# Side-chain swaps in a minibinder against an RNA polymerase sigma factor

The starting design was a helical minibinder of 71 residues: MSILERLKEIRDDIDEELRLIKLLIDLVEMMIKNGGGEFKEKLKELKKMYKETDKAYKEFLKFEKEVKKAL

Its target was an RNA polymerase sigma factor from Pseudomonadota: MSTGEAGDAAGPAFRQQVVAMLPRLRRFARGLTGGSAADADDLVQIAVMRAIERAGQWVVGTRLDSWLFRIVHNAWIDEVRSRKVREADPDADFDRMVGDHGEPRVEASLTLEAVRKATAKLPEEQRAVLMLVCVEGLSYRDAADSLGVPIGTVMSRLARARAALAARLGGARPGAAGGNVIKLG

A model of the two together, with the target as the first chain:
Amino acid sequence: MSTGEAGDAAGPAFRQQVVAMLPRLRRFARGLTGGSAADADDLVQIAVMRAIERAGQWVVGTRLDSWLFRIVHNAWIDEVRSRKVREADPDADFDRMVGDHGEPRVEASLTLEAVRKATAKLPEEQRAVLMLVCVEGLSYRDAADSLGVPIGTVMSRLARARAALAARLGGARPGAAGGNVIKLG
Amino acid sequence: MSILERLKEIRDDIDEELRLIKLLIDLVEMMIKNGGGEFKEKLKELKKMYKETDKAYKEFLKFEKEVKKAL
């Protein structure tokens, strides 16, 4: 494995680190794409190819996860720009199952499904920050590095994202929801 | 599909569940901070669910290691 600062090629050790990150990259990609597994898989494939091509640009000693999340995010921005230029309404792509024009905006309970649904409706920039900080556990600074924005922008976007989610979920009553997620032997 | 690929898919699913529970905990904490004190029991329930799911994940990783060693 090459441990060089800049200009390093993608060796086997670097590629192994990328592979180890795949679950987190896929989860972030699913958050960005509004839950589409096929779109998320495509996005991760593009991001991994770019990471290998750009491996020499990663500075050893810095956080590889932040750098990889940046590549995923940039690939998503490119995809949104390419797609959005020809589409009429960005909200329609993520609401095909909802059909809720006359439905109450209150979720029945605070469940993982309710969170997924509400997150998918967030504006893109807010969704990205929420996923990086609250789901992937990056610090505000590391998320700012990933998104290429000032830390203050991360803080304001995160505040807006959390407020928007709370508003969508705010009528829900605490119930017996949540149950066991996974139990393995 | 190989057994190792199936195990990876299960591992990825459990990891996703853990992260979403984390997000829900964050949201419920914010609701409590904003005057939603009735959600305190829900927060306790979610934190317990996170711990149990994390334990199951770690047991799964141990199982996956055993399978890899057997191959």

All structures were predicted, and effects on binding were judged by a model's score rather than measured.

The binder's first helix spanned two kinds of surface. Its acidic Asp12, Asp15 and Glu16 paired with target Arg26, Arg27 and Arg30, while its leucines and methionines covered a largely hydrophobic patch including target Val115, Leu130 and Leu165. From the second helix, Phe39 and Lys42 rested against target Leu110. Each design swapped binder residues in the running best, initially the starting design, and only improvements were carried forward.

1. Swapping leucine 23 to valine and methionine 49 to isoleucine was predicted to weaken binding. Leu23 had nestled against target Val115, Leu130 and Cys134, whereas Met49 had no consistent partner. Valine may be too short for that patch, but this binder could not be placed reliably, leaving the cause uncertain.

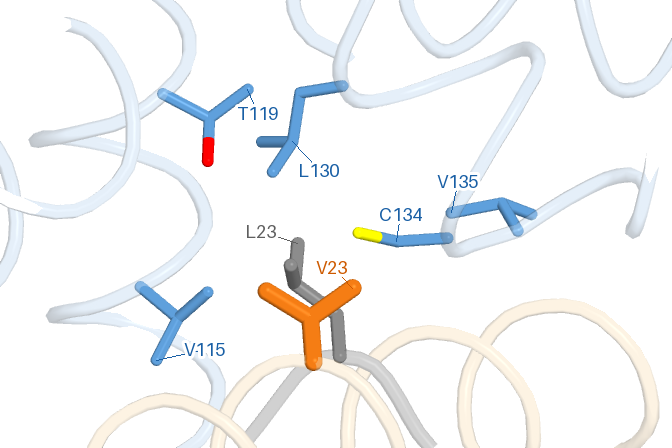
Leucine 23 to valine near target Val115, Leu130 and Cys134, with the old side chain gray, the new orange and the target blue. Dashes in these pictures mark polar contacts in a single prediction; the text goes by what most predictions agree on, which may be fewer bonds.

2. With aspartate 15 to leucine and aspartate 26 to tyrosine, the modelled interaction was essentially unchanged. Position 15 traded a salt bridge to target Arg27 for contact with Pro23. Tyr26 lay against target Leu130, Cys134 and Arg162, a surface aspartate had hardly reached. Gain and loss may have cancelled.

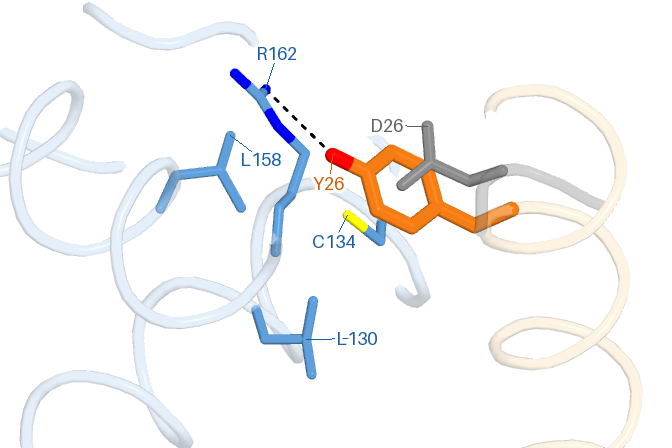
Aspartate 26 to tyrosine near target Leu130, Cys134 and Arg162.

3. Pairing aspartate 26 to tyrosine with methionine 49 to glutamate left predicted binding about level. The binder shifted, and Tyr26 made the same contacts, including a hydrogen bond to target Arg162, while position 49 remained unengaged. Added contact did not guarantee improvement.

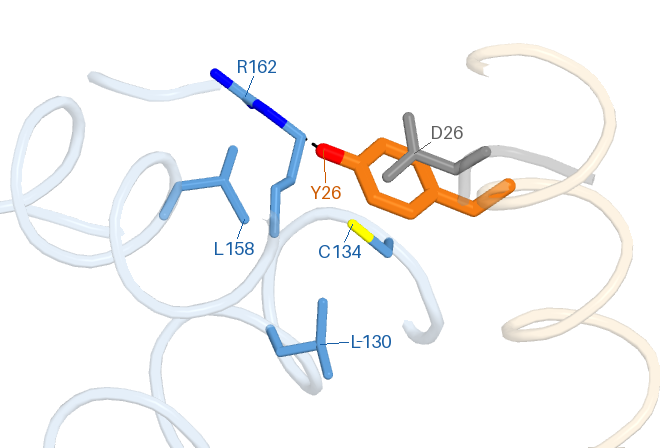
Aspartate 26 to tyrosine beside target Cys134, Leu158 and Arg162.

4. Swapping lysine 8 to alanine and arginine 19 to leucine was predicted to strengthen binding, giving a new running best. Leu19 kept contact with target Arg27 and Val135 and added Met131 as the binder moved. Removing a positive charge beside target Arg27 may have helped, though Ala8, without lasting contacts itself, could also have contributed.

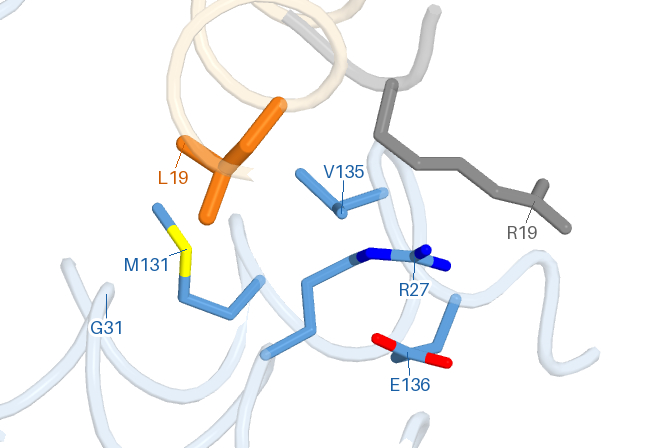
Arginine 19 to leucine near target Arg27, Met131 and Val135.

5. The design with aspartate 15 to tyrosine and phenylalanine 39 to tyrosine was far inferior by the score. Tyr15 still touched target Arg27 but could not form the salt bridge. Tyr39 added a hydrogen bond to the backbone of target Gly170, and the binder shifted. Either swap could have been responsible.

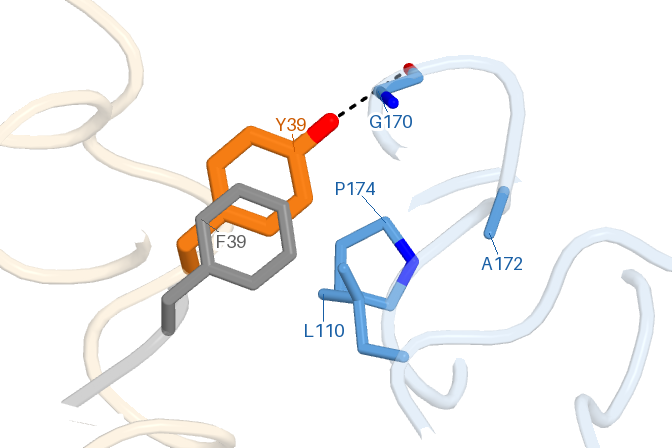
Phenylalanine 39 to tyrosine near target Leu110, Gly170 and Pro174.

6. Changing lysine 42 to arginine made the modelled interaction weaker. Lysine only grazed target Leu110 in the running best, while arginine hydrogen-bonded to its backbone. These contacts did not explain the decline.

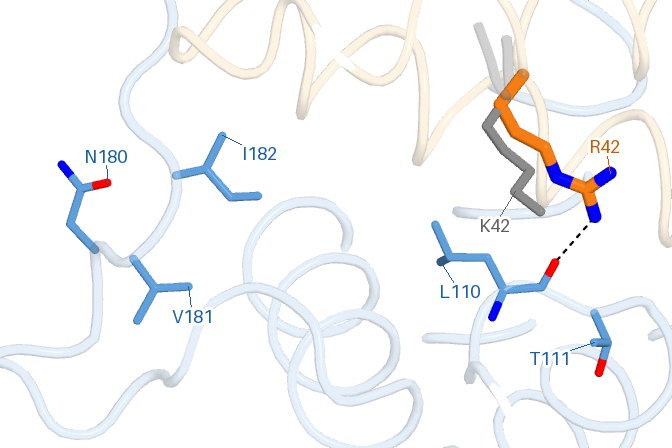
Lysine 42 to arginine near target Leu110 and Thr111.

7. With aspartate 12 to serine and leucine 19 to arginine, the design was expected to be a much stronger binder and became the running best. Asp12 had sat near target Asp41, a like charge. In the shifted complex, neutral Ser12 hydrogen-bonded to target Arg27, and binder Glu9 paired with target Arg26. The restored Arg19 bonded to the backbone of target Val135, despite again neighboring Arg27. Relieving acidic repulsion plausibly helped, but neither swap was tested alone.

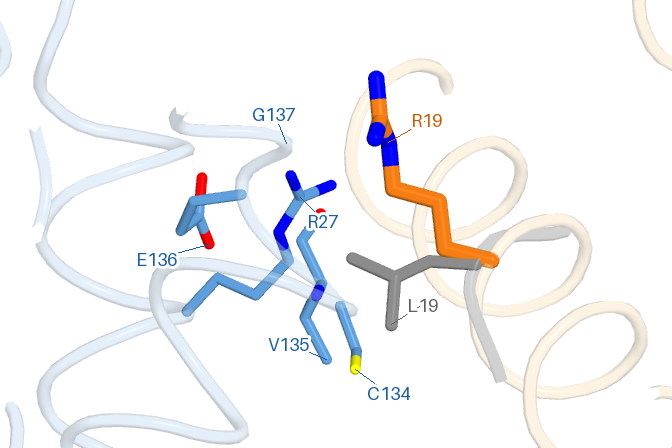
Leucine 19 to arginine near target Arg27 and Val135, with the old binder overlaid on the new pose.

8. Swapping glutamate 16 to isoleucine was predicted to weaken binding greatly. Both side chains leaned on target Arg27, but only glutamate formed a salt bridge with target Arg116. Packing apparently could not replace a negative charge between these arginines.

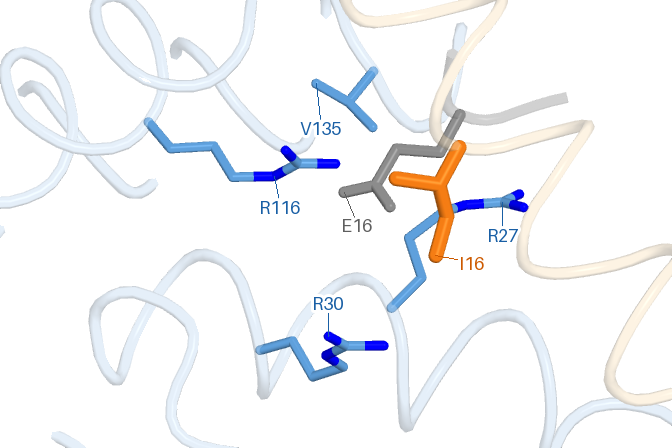
Glutamate 16 to isoleucine near target Arg27 and Arg116.

9. Combining glutamate 9 to glutamine with arginine 19 to leucine was inferior by the score. Position 9 lost its salt bridge to target Arg26, position 19 lost its hydrogen bond to target Val135, and the binder moved. Leu19 had featured in an earlier improvement, so its value may depend on the surrounding sequence.

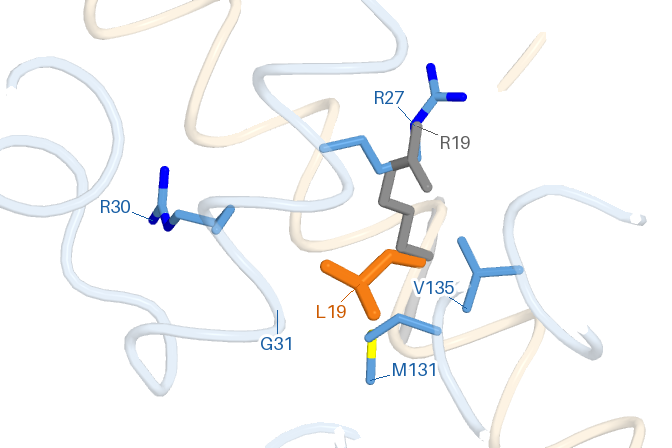
Arginine 19 to leucine near target Arg27, Met131 and Val135, with the old binder overlaid on the new pose.

10. After glutamate 9 to lysine and phenylalanine 39 to tyrosine, the modelled interaction got weaker. Reversing the charge at position 9 removed the pairing with target Arg26, a plausible cost. Tyr39 again bonded to target Gly170, but its own effect could not be separated.

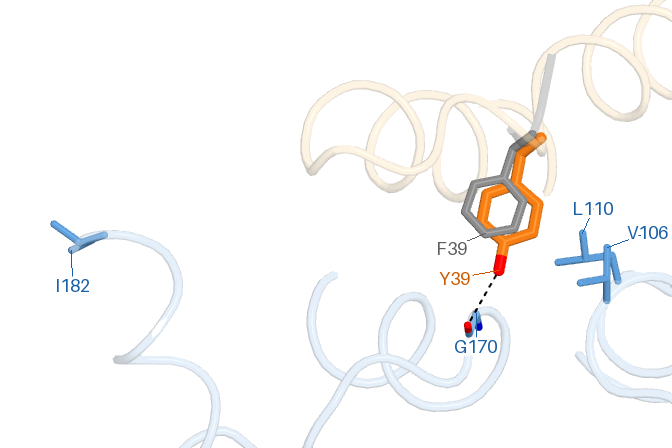
Phenylalanine 39 to tyrosine beside target Leu110 and Gly170.

11. The swap of valine 28 to alanine was superior by the score and joined the running best. Both residues merely brushed target Leu110, but binder Leu20 gained contact with target Leu112 and Val115, and binder Leu24 with target Leu112. The smaller, helix-favoring alanine may have let these leucines settle closer.

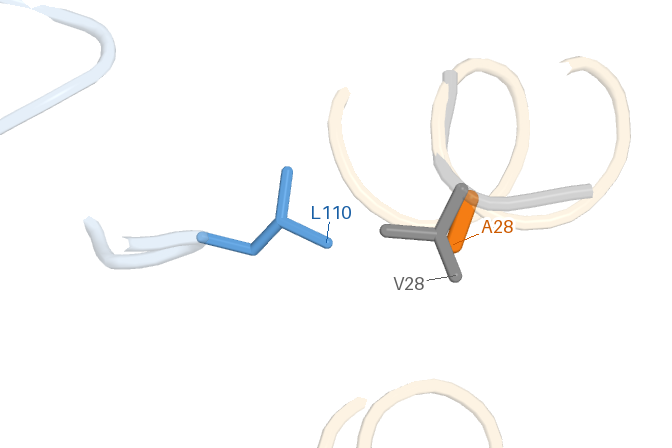
Valine 28 to alanine near target Leu110.

12. With serine 12 to phenylalanine and glutamate 16 to valine, a much weaker binder was expected. Phe12 lay against target Pro23 and Arg27 without serine's hydrogen bonds, and Val16 lost the salt bridge to target Arg116. Hydrophobic groups seemed poor substitutes for polar ones on this charged surface.

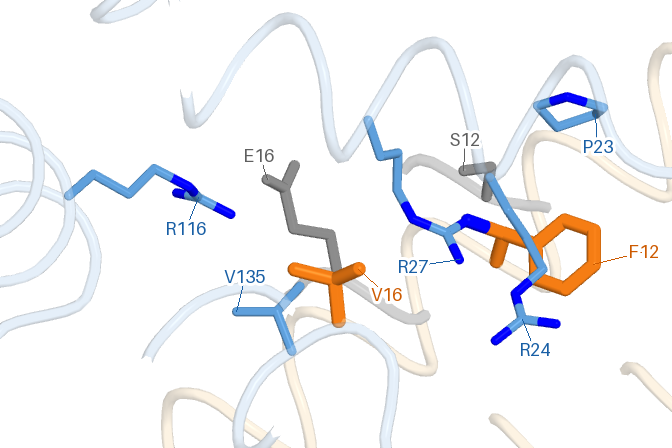
Serine 12 to phenylalanine and glutamate 16 to valine near target Pro23, Arg27 and Arg116.

13. Swapping glutamate 9 to glutamine and aspartate 26 to glutamate made little difference to predicted binding. Gln9 held target Arg26 through a hydrogen bond instead of a salt bridge, while the longer Glu26 formed a salt bridge with target Arg162. One may have offset the other.

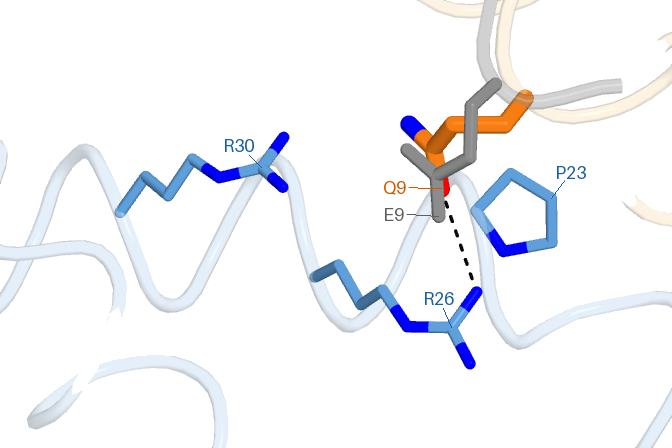
Glutamate 9 to glutamine near target Pro23 and Arg26.

14. Changing leucine 46 to serine made the modelled interaction far weaker. Leu46 had only skimmed target Leu110, yet with serine, binder Leu20, Leu24 and Phe39 each lost some target contact. Leucine probably braced the two helices, supporting the interface from behind.

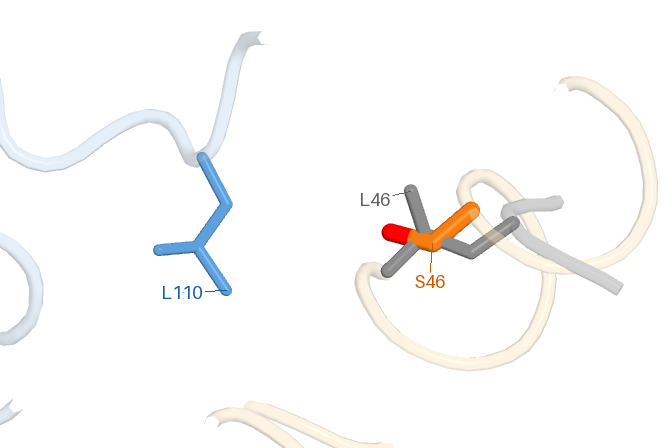
Leucine 46 to serine near target Leu110.

15. The design carrying glutamate 16 to methionine and lysine 42 to tyrosine was far inferior by the score. Tyr42 preserved the packing and backbone hydrogen bond that lysine now made with target Leu110, whereas Met16 lost the salt bridge to target Arg116. That loss echoed design 8, although tyrosine may have shared the blame.

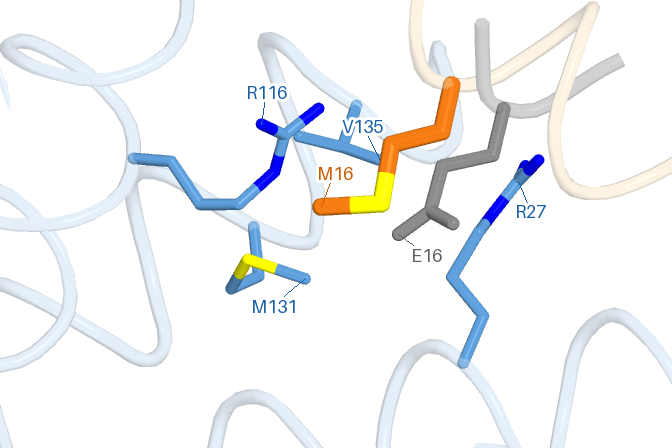
Glutamate 16 to methionine near target Arg27 and Arg116.

16. Swapping lysine 42 to phenylalanine was predicted to weaken binding sharply. The ring, which cannot donate a hydrogen bond, made no lasting target contact, and binder Leu24 and Met31 also lost touch with target Leu110. Lysine may have helped hold that loop against the binder.

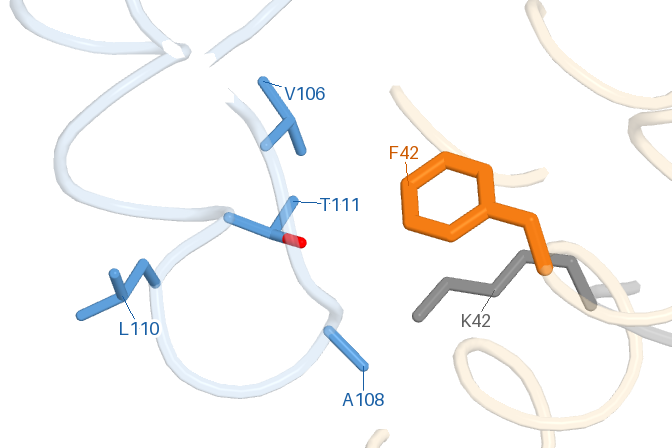
Lysine 42 to phenylalanine near target Ala108 and Leu110.

The best overall was design 11, carrying lysine 8 to alanine, aspartate 12 to serine and valine 28 to alanine: MSILERLAEIRSDIDEELRLIKLLIDLAEMMIKNGGGEFKEKLKELKKMYKETDKAYKEFLKFEKEVKKAL

Its interface was modelled with confidence, and it was expected to bind much more strongly than the start.

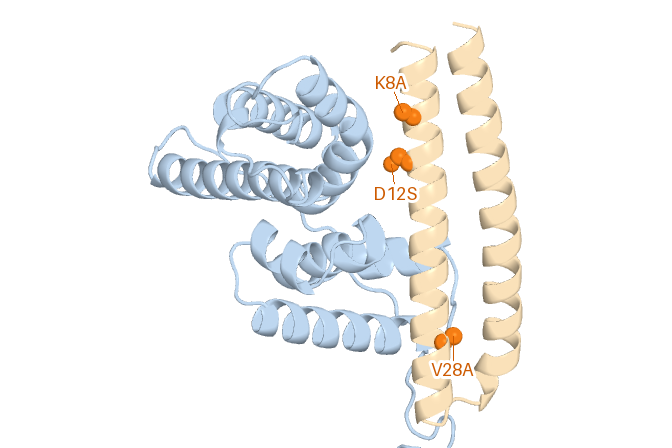
The final complex, with the target pale blue, the binder pale orange and side chains differing from the start as orange spheres.

The predictions favored polar partners for the target's arginines: above all binder Glu16 facing target Arg116, alongside acidic Glu9 and Asp15 and a small, neutral Ser12. Binder Arg19 bonded to the backbone of target Val135, though its advantage over leucine was never isolated. On the hydrophobic patch, they favored a nonpolar binder face of Leu20, Ile21, Leu23, Leu24, Leu27 and Met31, with a small Ala28 nearby. Around target Leu110, they favored binder Phe39 and Lys42, backed by Leu46. They disfavored hydrophobic residues at binder position 16, arginine or phenylalanine at 42, and serine at 46.